# A helical minibinder against a cyclic nucleotide-binding protein

The surface covered by this binder was a largely nonpolar helical face, with charged residues along its edges and loops alongside. It belonged to a cyclic nucleotide-binding domain-containing protein from Pseudomonadota. All structures and binding outcomes described here were computed, not measured.

Target sequence: MVKPENLGRIIDEHPFFQGIDAPLRELLIGCAANERYDAGQFLFRQGQSAEKFFLIRAGTVAVEIDQPGRPPIIIETIAEGDIAGWAWMVAPYQSTFDARAMNLVRALSFDAQCLRRKMEVDPALGFEVMRRFVPVMAHRLAAARLQMLDLYGPTKKPKAAKPAKPEKAEAKSKGKNRAADARLEKATGKKKKDG

Starting binder, 92 residues: NNPFIRVLKQFEGLLKEIKKLIKKFKNDPEKYAQLKSMESRFIALLAEFVFLLAVLMDNPNDKDAIRKIRKVVRKLEDVEDEFEDFKRRYDN

This is the structural model for those sequences.
Amino acid sequence: MVKPENLGRIIDEHPFFQGIDAPLRELLIGCAANERYDAGQFLFRQGQSAEKFFLIRAGTVAVEIDQPGRPPIIIETIAEGDIAGWAWMVAPYQSTFDARAMNLVRALSFDAQCLRRKMEVDPALGFEVMRRFVPVMAHRLAAARLQMLDLYGPTKKPKAAKPAKPEKAEAKSKGKNRAADARLEKATGKKKKDG
Amino acid sequence: NNPFIRVLKQFEGLLKEIKKLIKKFKNDPEKYAQLKSMESRFIALLAEFVFLLAVLMDNPNDKDAIRKIRKVVRKLEDVEDEFEDFKRRYDN
């Protein structure tokens, strides 16, 4: 019998923390709290100040658009291993959607003021946090029908100035990354494929 | 396949290289300052990119946000060109 309701183990296993330096991890933990939501409860509501973001440990969260007099529209669902709440990063720092627990949800919440203060002091921390949100937003935008967007707009195509060399033609000596197949992705079984 | 992730990966690789050169030139104040300036501009542009993605989360049809994202990508490419020029001059 393990007593790992302890936050340490859960944080170590959460995909958001993979690849994060120990100082950044400790700093995020210092702004964290363990929270629980029963089915039907809201993690945050549309229009409210975005005071937190959440790493989901268990359960499923529906992100919803509220409709007067009608059932809400679920625009996405968020499950274990994923993050809810990005409005804390972006002015005007107000939640744009409701987030409702669809079942029993356990989550780590992170205090937005705590994080904003620390990121002001340390812009490198700010970059590390912001870059980890990009895949979350990008996957949701693709699911919402923006997957065909051409980011190089109608202006004349930049010349070959961007043969950014796909990385560096180094030979990737990838032994077998099979060992990782379950470790990184397993928790995402819900997250579609690791696209 | 995801255009936003493609942009992120391009700049992640480039920022990694900038950070390596920052370590290499830590005892050369002028070159260190140039590299830190490039690093800061990449970080600021990435922050703007993230902000514009958040605008699109709220309104996927926001043509101004898409136009601004394209402009940010061009600015990131300009800093990329500046960094490549730095490497050509000073990195062996």

Each trial altered the best design so far, called the incumbent, and was compared with it.

## The helical face and the stretch beyond it

The first trial was Leu8Lys, in the binder's first helix, where leucine lay against target Val134 and Pro135. Predicted binding was reduced. The variant could not be placed reliably on the target, but a charged amine was probably a poor partner for those two nonpolar side chains.

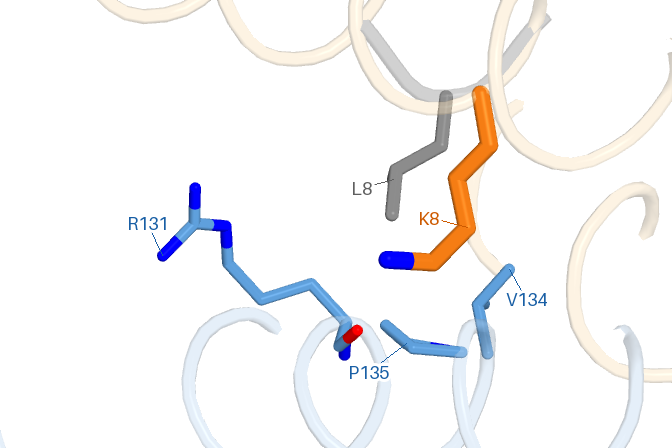
Leu8Lys overlaid on the earlier pose near target Arg131, Val134 and Pro135, with the old side chain gray, the new one orange and target residues blue. Throughout, dashed lines are the polar contacts of just the one model drawn; the text follows the consensus of the predictions, so the two can differ.

Trial 2 made Met57Glu in the second helix, replacing a methionine that reached target Trp86, Met137, Arg140 and Leu141. Computed binding went down sharply, and no dependable complex emerged. Methionine is flexible and readily buried, whereas glutamate gives up water reluctantly, a cost that the nearby arginine presumably could not repay.

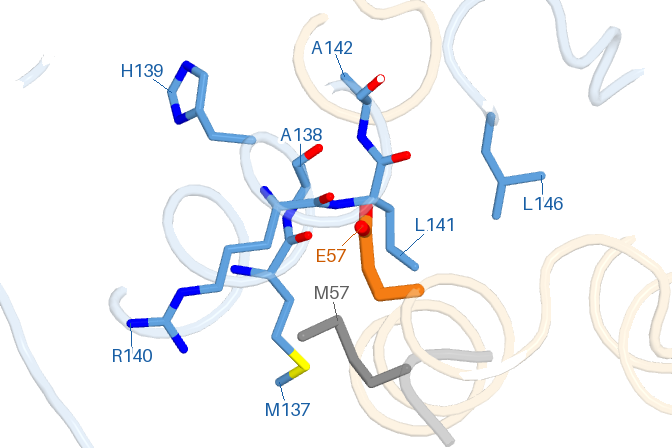
Met57Glu overlaid on the earlier pose, with target Met137, Arg140 and Leu141.

Binder Val50, also in the second helix, rested on target Met130, and trial 3 tested Val50Trp. By the model, this variant was far less likely to bind. Its position on the target was uncertain, though an indole in place of a small valine may have held the helices apart.

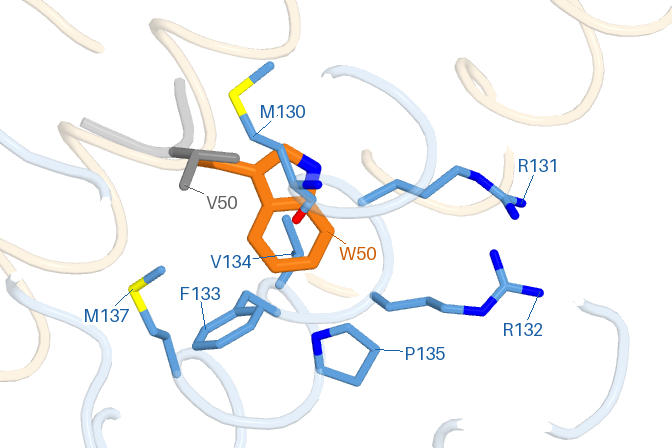
Val50Trp overlaid on the earlier pose, with target Met130, Phe133, Val134 and Met137.

Trial 4 moved to the third helix with Val73Ile, at a residue touching target Tyr152. The mutation was predicted to be harmful. It added only one carbon, and without a trustworthy structure the contacts offered no explanation.

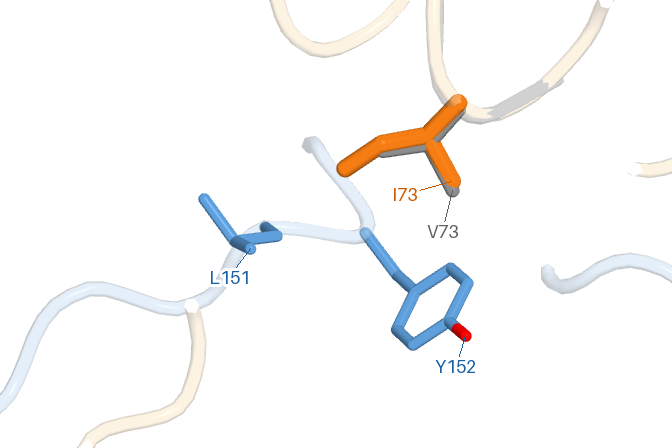
Val73Ile overlaid on the earlier pose, beside target Leu151 and Tyr152.

Trial 5 combined Val50Leu, Met57Phe and Val73Met. The two valines had touched target Met130 and Tyr152, respectively, and the methionine the patch around target Met137. Together the mutations were expected to reduce affinity, and the binding geometry was unresolved. All three kept nonpolar character, suggesting that shape mattered too, although none could be blamed individually.

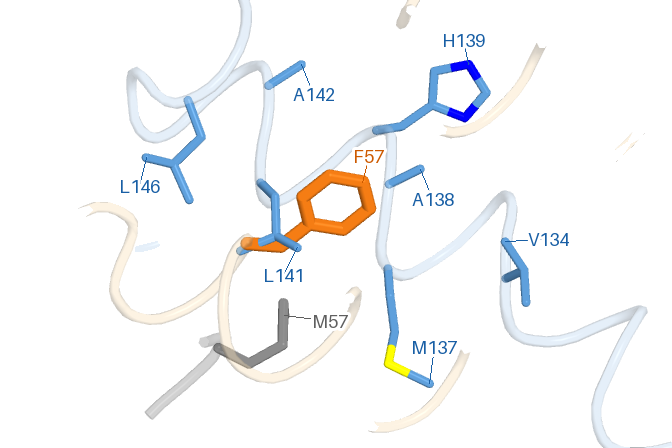
Met57Phe overlaid on the earlier pose, near target Met137, Ala138 and Leu141.

In trial 6, Leu8Asp again replaced the leucine facing target Val134 and Pro135. Computed binding went down, with no reliable placement. Since both signs of charge had now fared poorly here, the loss of nonpolar packing seemed the simplest explanation.

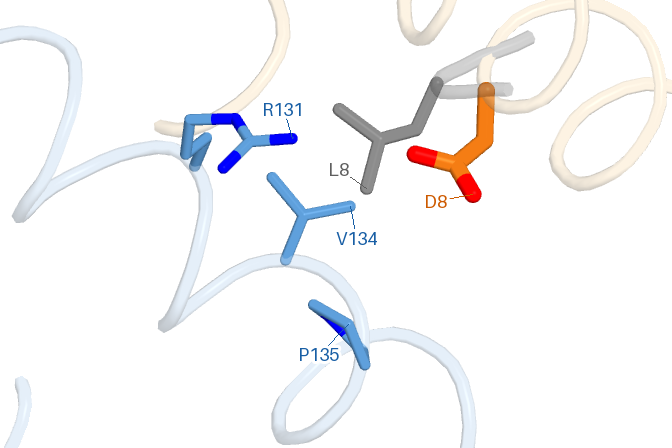
Leu8Asp overlaid on the earlier pose, near target Arg131, Val134 and Pro135.

Trial 7, Phe4Lys, replaced a first-helix ring that contacted target Ala138, Leu141 and Leu151. Predicted binding was greatly reduced. The model settled on no clear arrangement, but a slender, charged lysine probably could not cover this nonpolar patch as the ring had. The starting design remained the incumbent.

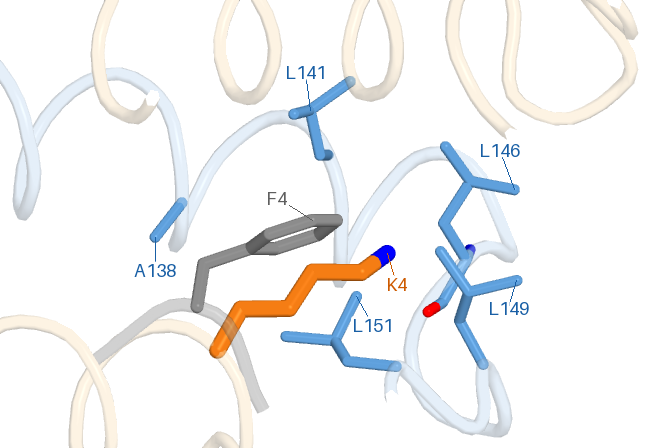
Phe4Lys overlaid on the earlier pose, with target Ala138, Leu141 and Leu151.

## Along the target helix from Phe127 to Ala142

Trial 8 introduced Leu15Tyr where the binder's first helix met target Phe127. The mutation was expected to enhance affinity greatly, and this variant became the incumbent. Tyrosine kept that contact while the binder shifted, bringing its Phe11 and Phe42 onto target Phe127 and its Leu46 onto target Met130. Binder Asn2 loosened from target Ala138. The larger aromatic side chain may have favored a seating that enclosed the target's ring more fully.

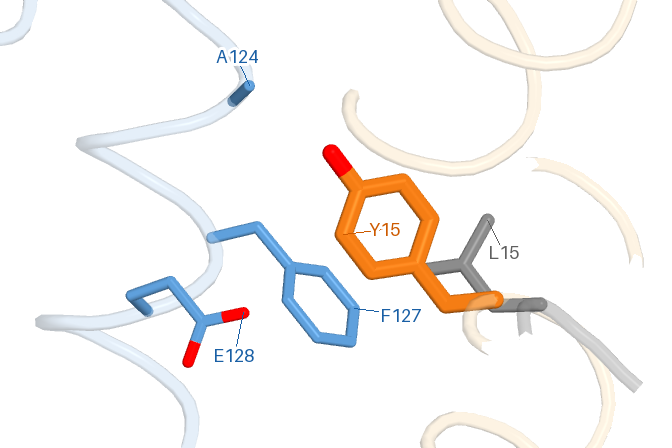
Leu15Tyr beside target Ala124, Phe127 and Glu128.

Trial 9 brought together Leu8Trp, Val50Tyr and Glu77Asp. In the incumbent, the leucine touched target Arg131, Val134 and Pro135, the valine touched target Met130 and Met137, and the glutamate had no consistent partner. Computed binding fell steeply.

The tryptophan retained the leucine's partners, the tyrosine spread over more nonpolar surface and hydrogen-bonded to the backbone of target Trp86, and the aspartate paired with target Lys156. However, the binder moved, losing contacts from its Phe11, Lys19 and Ile43 to target Phe127, Glu128 and Pro123, respectively. Added bulk in the middle may have loosened that end of the interface.

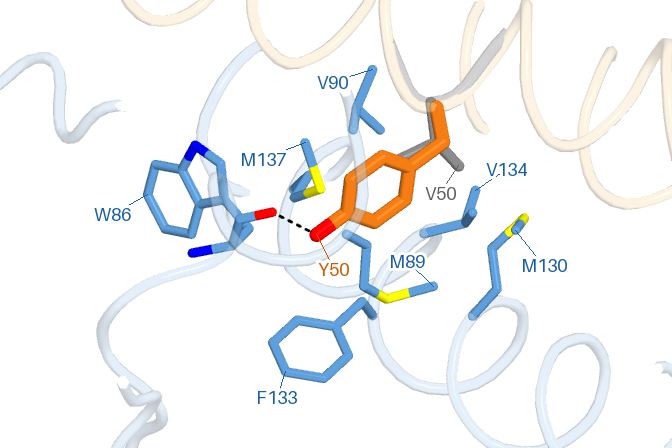
Val50Tyr among target Trp86, Met89, Met130 and Met137, with the old binder overlaid on the new pose.

Trial 10 made Asn2Leu in the binder's N-terminal loop, where asparagine only grazed target Ala138 and His139. It was predicted to be very harmful. Leucine settled against target Ala138 and Ala142, but binder Phe11 left target Phe127 and binder Ala54 left target Val90. The local gain apparently came at the price of poorer seating overall.

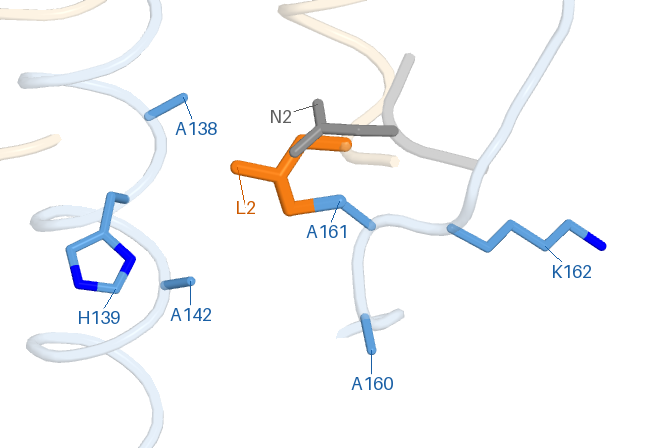
Asn2Leu near target Ala138, His139 and Ala142, with the old binder overlaid on the new pose.

Next door, trial 11 tested Asn1Ser at a residue with no lasting target contact. Predicted binding was essentially unchanged, and the incumbent stayed. Serine found no partner either, though binder Val7 picked up target Leu151. A loose terminus plausibly accepted either polar side chain.

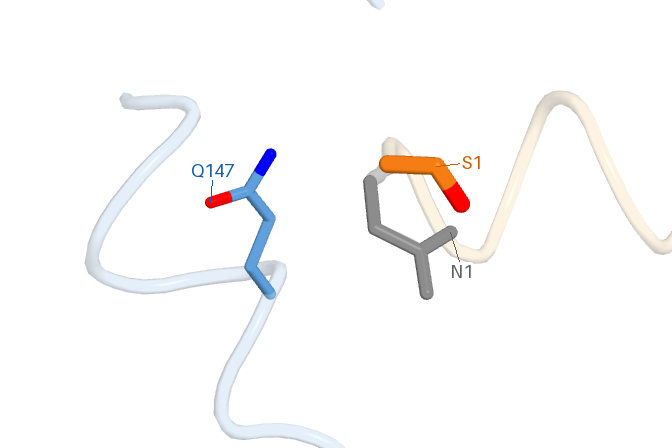
Asn1Ser with target Gln147.

## The second helix and its neighbors, from target Val90 to Phe127

Trial 12, Phe51Trp, enlarged a binder ring that leaned on target Val90. The model rated the variant less likely to bind. Tryptophan reached the same valine, but the binder shifted, separating its Val50 from target Met137 and its Pro60 from target Arg145. The wider ring seemed to disturb packing elsewhere without gaining a partner.

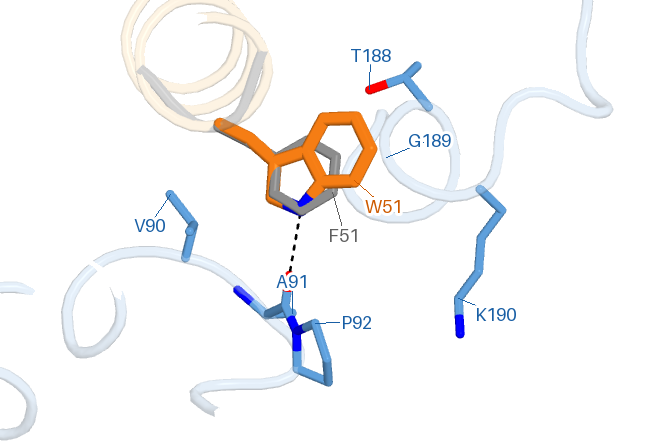
Phe51Trp near target Val90, Ala91 and Pro92, with the old binder overlaid on the new pose.

Trial 13 made Phe42Thr, replacing one of the binder rings against target Phe127. Predicted binding was improved, and the mutation was carried forward with Leu15Tyr. Threonine scarcely reached Phe127, and the shifted binder lost the salt bridge from its Lys19 to target Glu128. These losses did not explain the gain, although relief of crowding around the target's ring was one possibility.

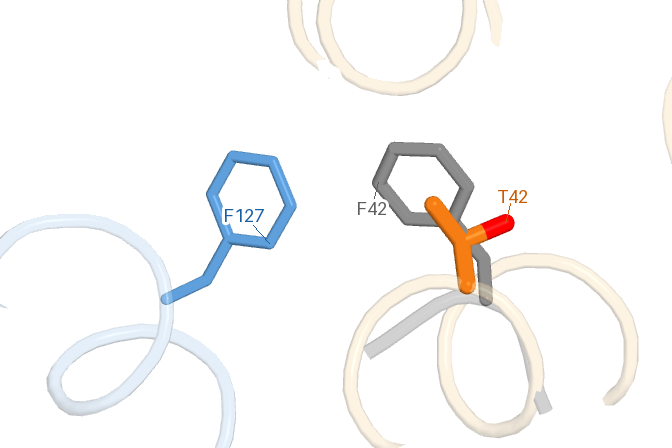
Phe42Thr beside target Phe127, with the old binder overlaid on the new pose.

Trial 14 combined Leu8Glu, Leu46Trp and Val50Trp. Binder Leu8 had covered target Arg131, Val134 and Pro135; binder Leu46, target Phe127, Met130 and Arg131; and binder Val50, target Met137. The set was expected to reduce affinity severely, and it yielded no credible complex. Charge at position 8 and tryptophan at 50 had each been unfavorable alone, so the result said little about Leu46Trp.

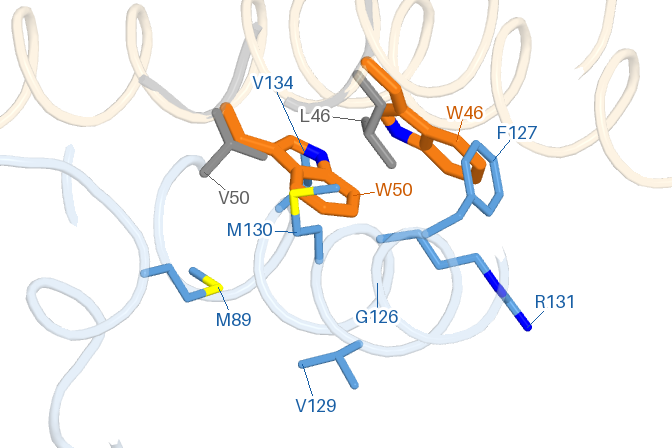
Val50Trp and Leu46Trp overlaid on the earlier pose, near target Phe127, Met130, Arg131 and Val134.

In trial 15, Tyr15Leu, Ala47Ile and Met57Glu changed residues that touched, respectively, target Phe127, target Met130 and the target patch of Trp86, Met137, Arg140 and Leu141. Computed binding went down a long way. Leucine still met Phe127, isoleucine made only glancing contacts, and glutamate formed a salt bridge with Arg140 while losing Leu141. Given the earlier single mutations, removing the tyrosine and introducing the glutamate were the likeliest causes.

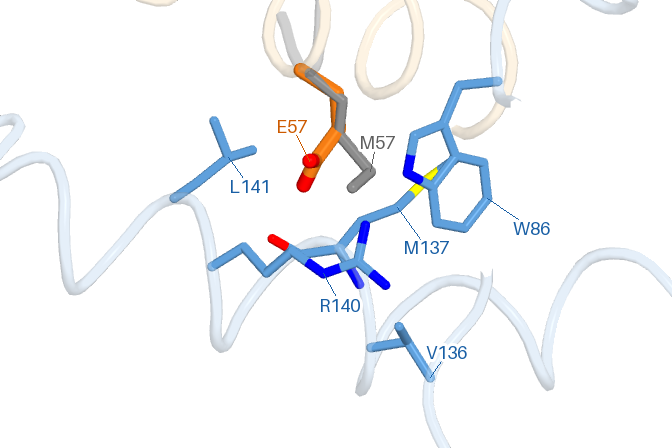
Met57Glu with target Trp86, Met137, Arg140 and Leu141, the old binder overlaid on the new pose.

Trial 16 joined Asn1Ser, Ala47Ile and Phe51Lys. The asparagine had no regular partner, the alanine touched target Met130, and the phenylalanine touched target Val90. The combination was predicted to be helpful, and all three mutations entered the incumbent.

Isoleucine held on to target Met130, while lysine only brushed target Met89 and Val90. The second helix resettled against that loop: binder Ala54 left target Trp86 and Val90 to join binder Val50 on Met89, and binder Val55 took up Val90. This repacking may have supplied the benefit, but no single mutation could be credited.

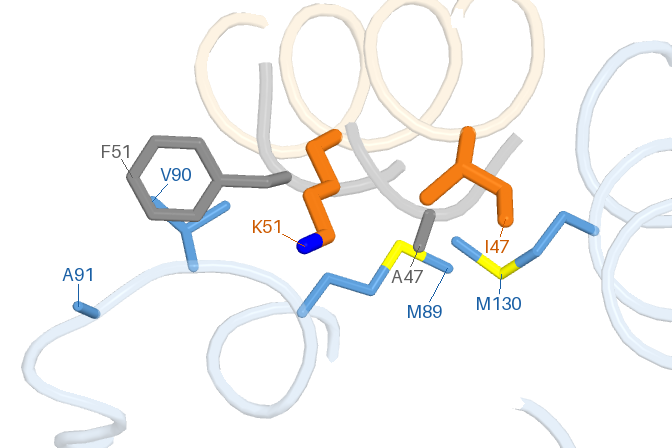
Phe51Lys and Ala47Ile with target Met89, Val90 and Met130.

## The second and third helices

Trial 17 tested Leu46Phe, Ala54Trp and Glu77Trp. The leucine lay against target Phe127, Met130 and Arg131, the alanine met target Met89, and the glutamate just reached target Lys172. By the model, the variant was much less likely to bind.

Phenylalanine added target Val134; binder Trp54 reached target Trp86, Ala87, Val90 and Met137; and binder Trp77 found target Tyr152, Lys156 and Arg183. Meanwhile, binder Ile47, Val50 and Val55 lost target Met130, Met89 and Val90, respectively. The large rings may have made their contacts by displacing smaller residues that already fitted well.

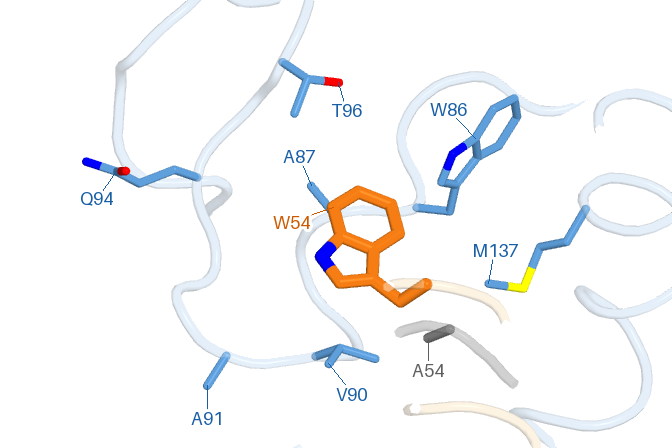
Ala54Trp among target Trp86, Ala87, Val90 and Met137.

Trial 18 made Lys71Arg at a third-helix position without a persistent target contact. It was predicted to be harmless but brought no advantage, and it was not kept. Arginine also stayed clear of the target, which probably explained the indifference, although binder Phe11 lost its contact with target Phe127.

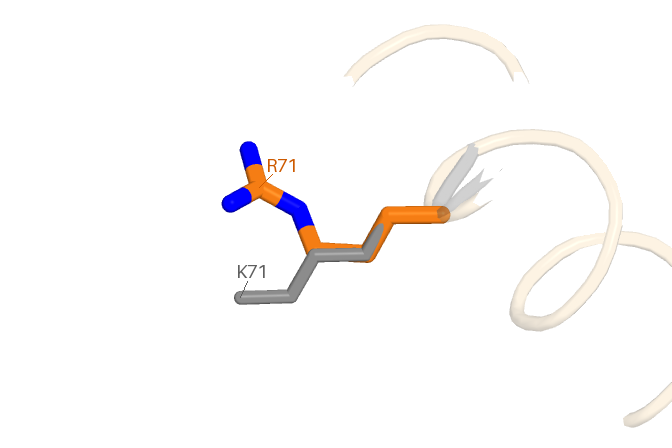
Lys71Arg, with the old binder overlaid on the new pose and no target residue close enough to draw.

## The interface as a whole

The best design was the incumbent from trial 16, carrying Asn1Ser, Leu15Tyr, Phe42Thr, Ala47Ile and Phe51Lys. Its predicted binding was greatly improved over the start, and its interface was modelled with confidence.

Final binder sequence: SNPFIRVLKQFEGLYKEIKKLIKKFKNDPEKYAQLKSMESRTIALLIEFVKLLAVLMDNPNDKDAIRKIRKVVRKLEDVEDEFEDFKRRYDN

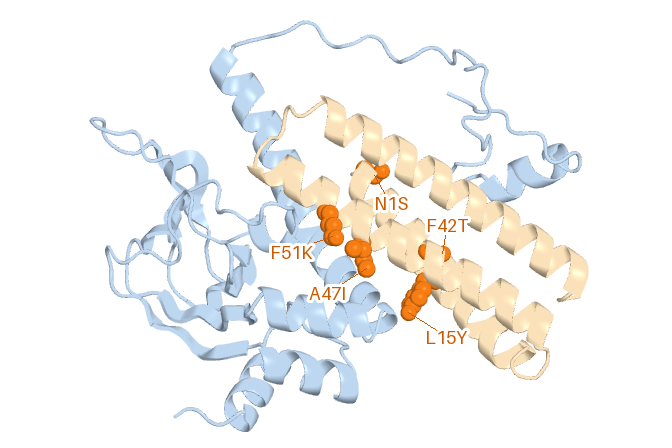
The whole final complex, with the target pale blue, the binder pale orange and side chains that differ from the start as orange spheres.

The predictions favored a closely fitted nonpolar strip along the target helix. Binder Phe4 supplied a ring against target Ala138 and Leu141, binder Leu8 an aliphatic side chain over target Val134 and Pro135, and binder Met57 a flexible, uncharged one beside target Trp86 and Met137. In the middle, a compact valine was preferred at binder position 50, flanked by Leu46, Ile47 and Leu53. Around target Phe127, the model preferred tyrosine to leucine at binder position 15, and threonine to phenylalanine at 42. Polar contacts, not tested by mutation, linked binder Glu12 to target Arg131 and binder Asp58 to target Thr96.

The predictions argued against charge at binder positions 4, 8 and 57, leucine at 2, isoleucine at 73, and tryptophan at 50 or 51. Larger side chains repeatedly gained contacts in variants whose computed binding fell, so the model favored side chains sized to let the whole binder sit well over those that merely touched more of the target.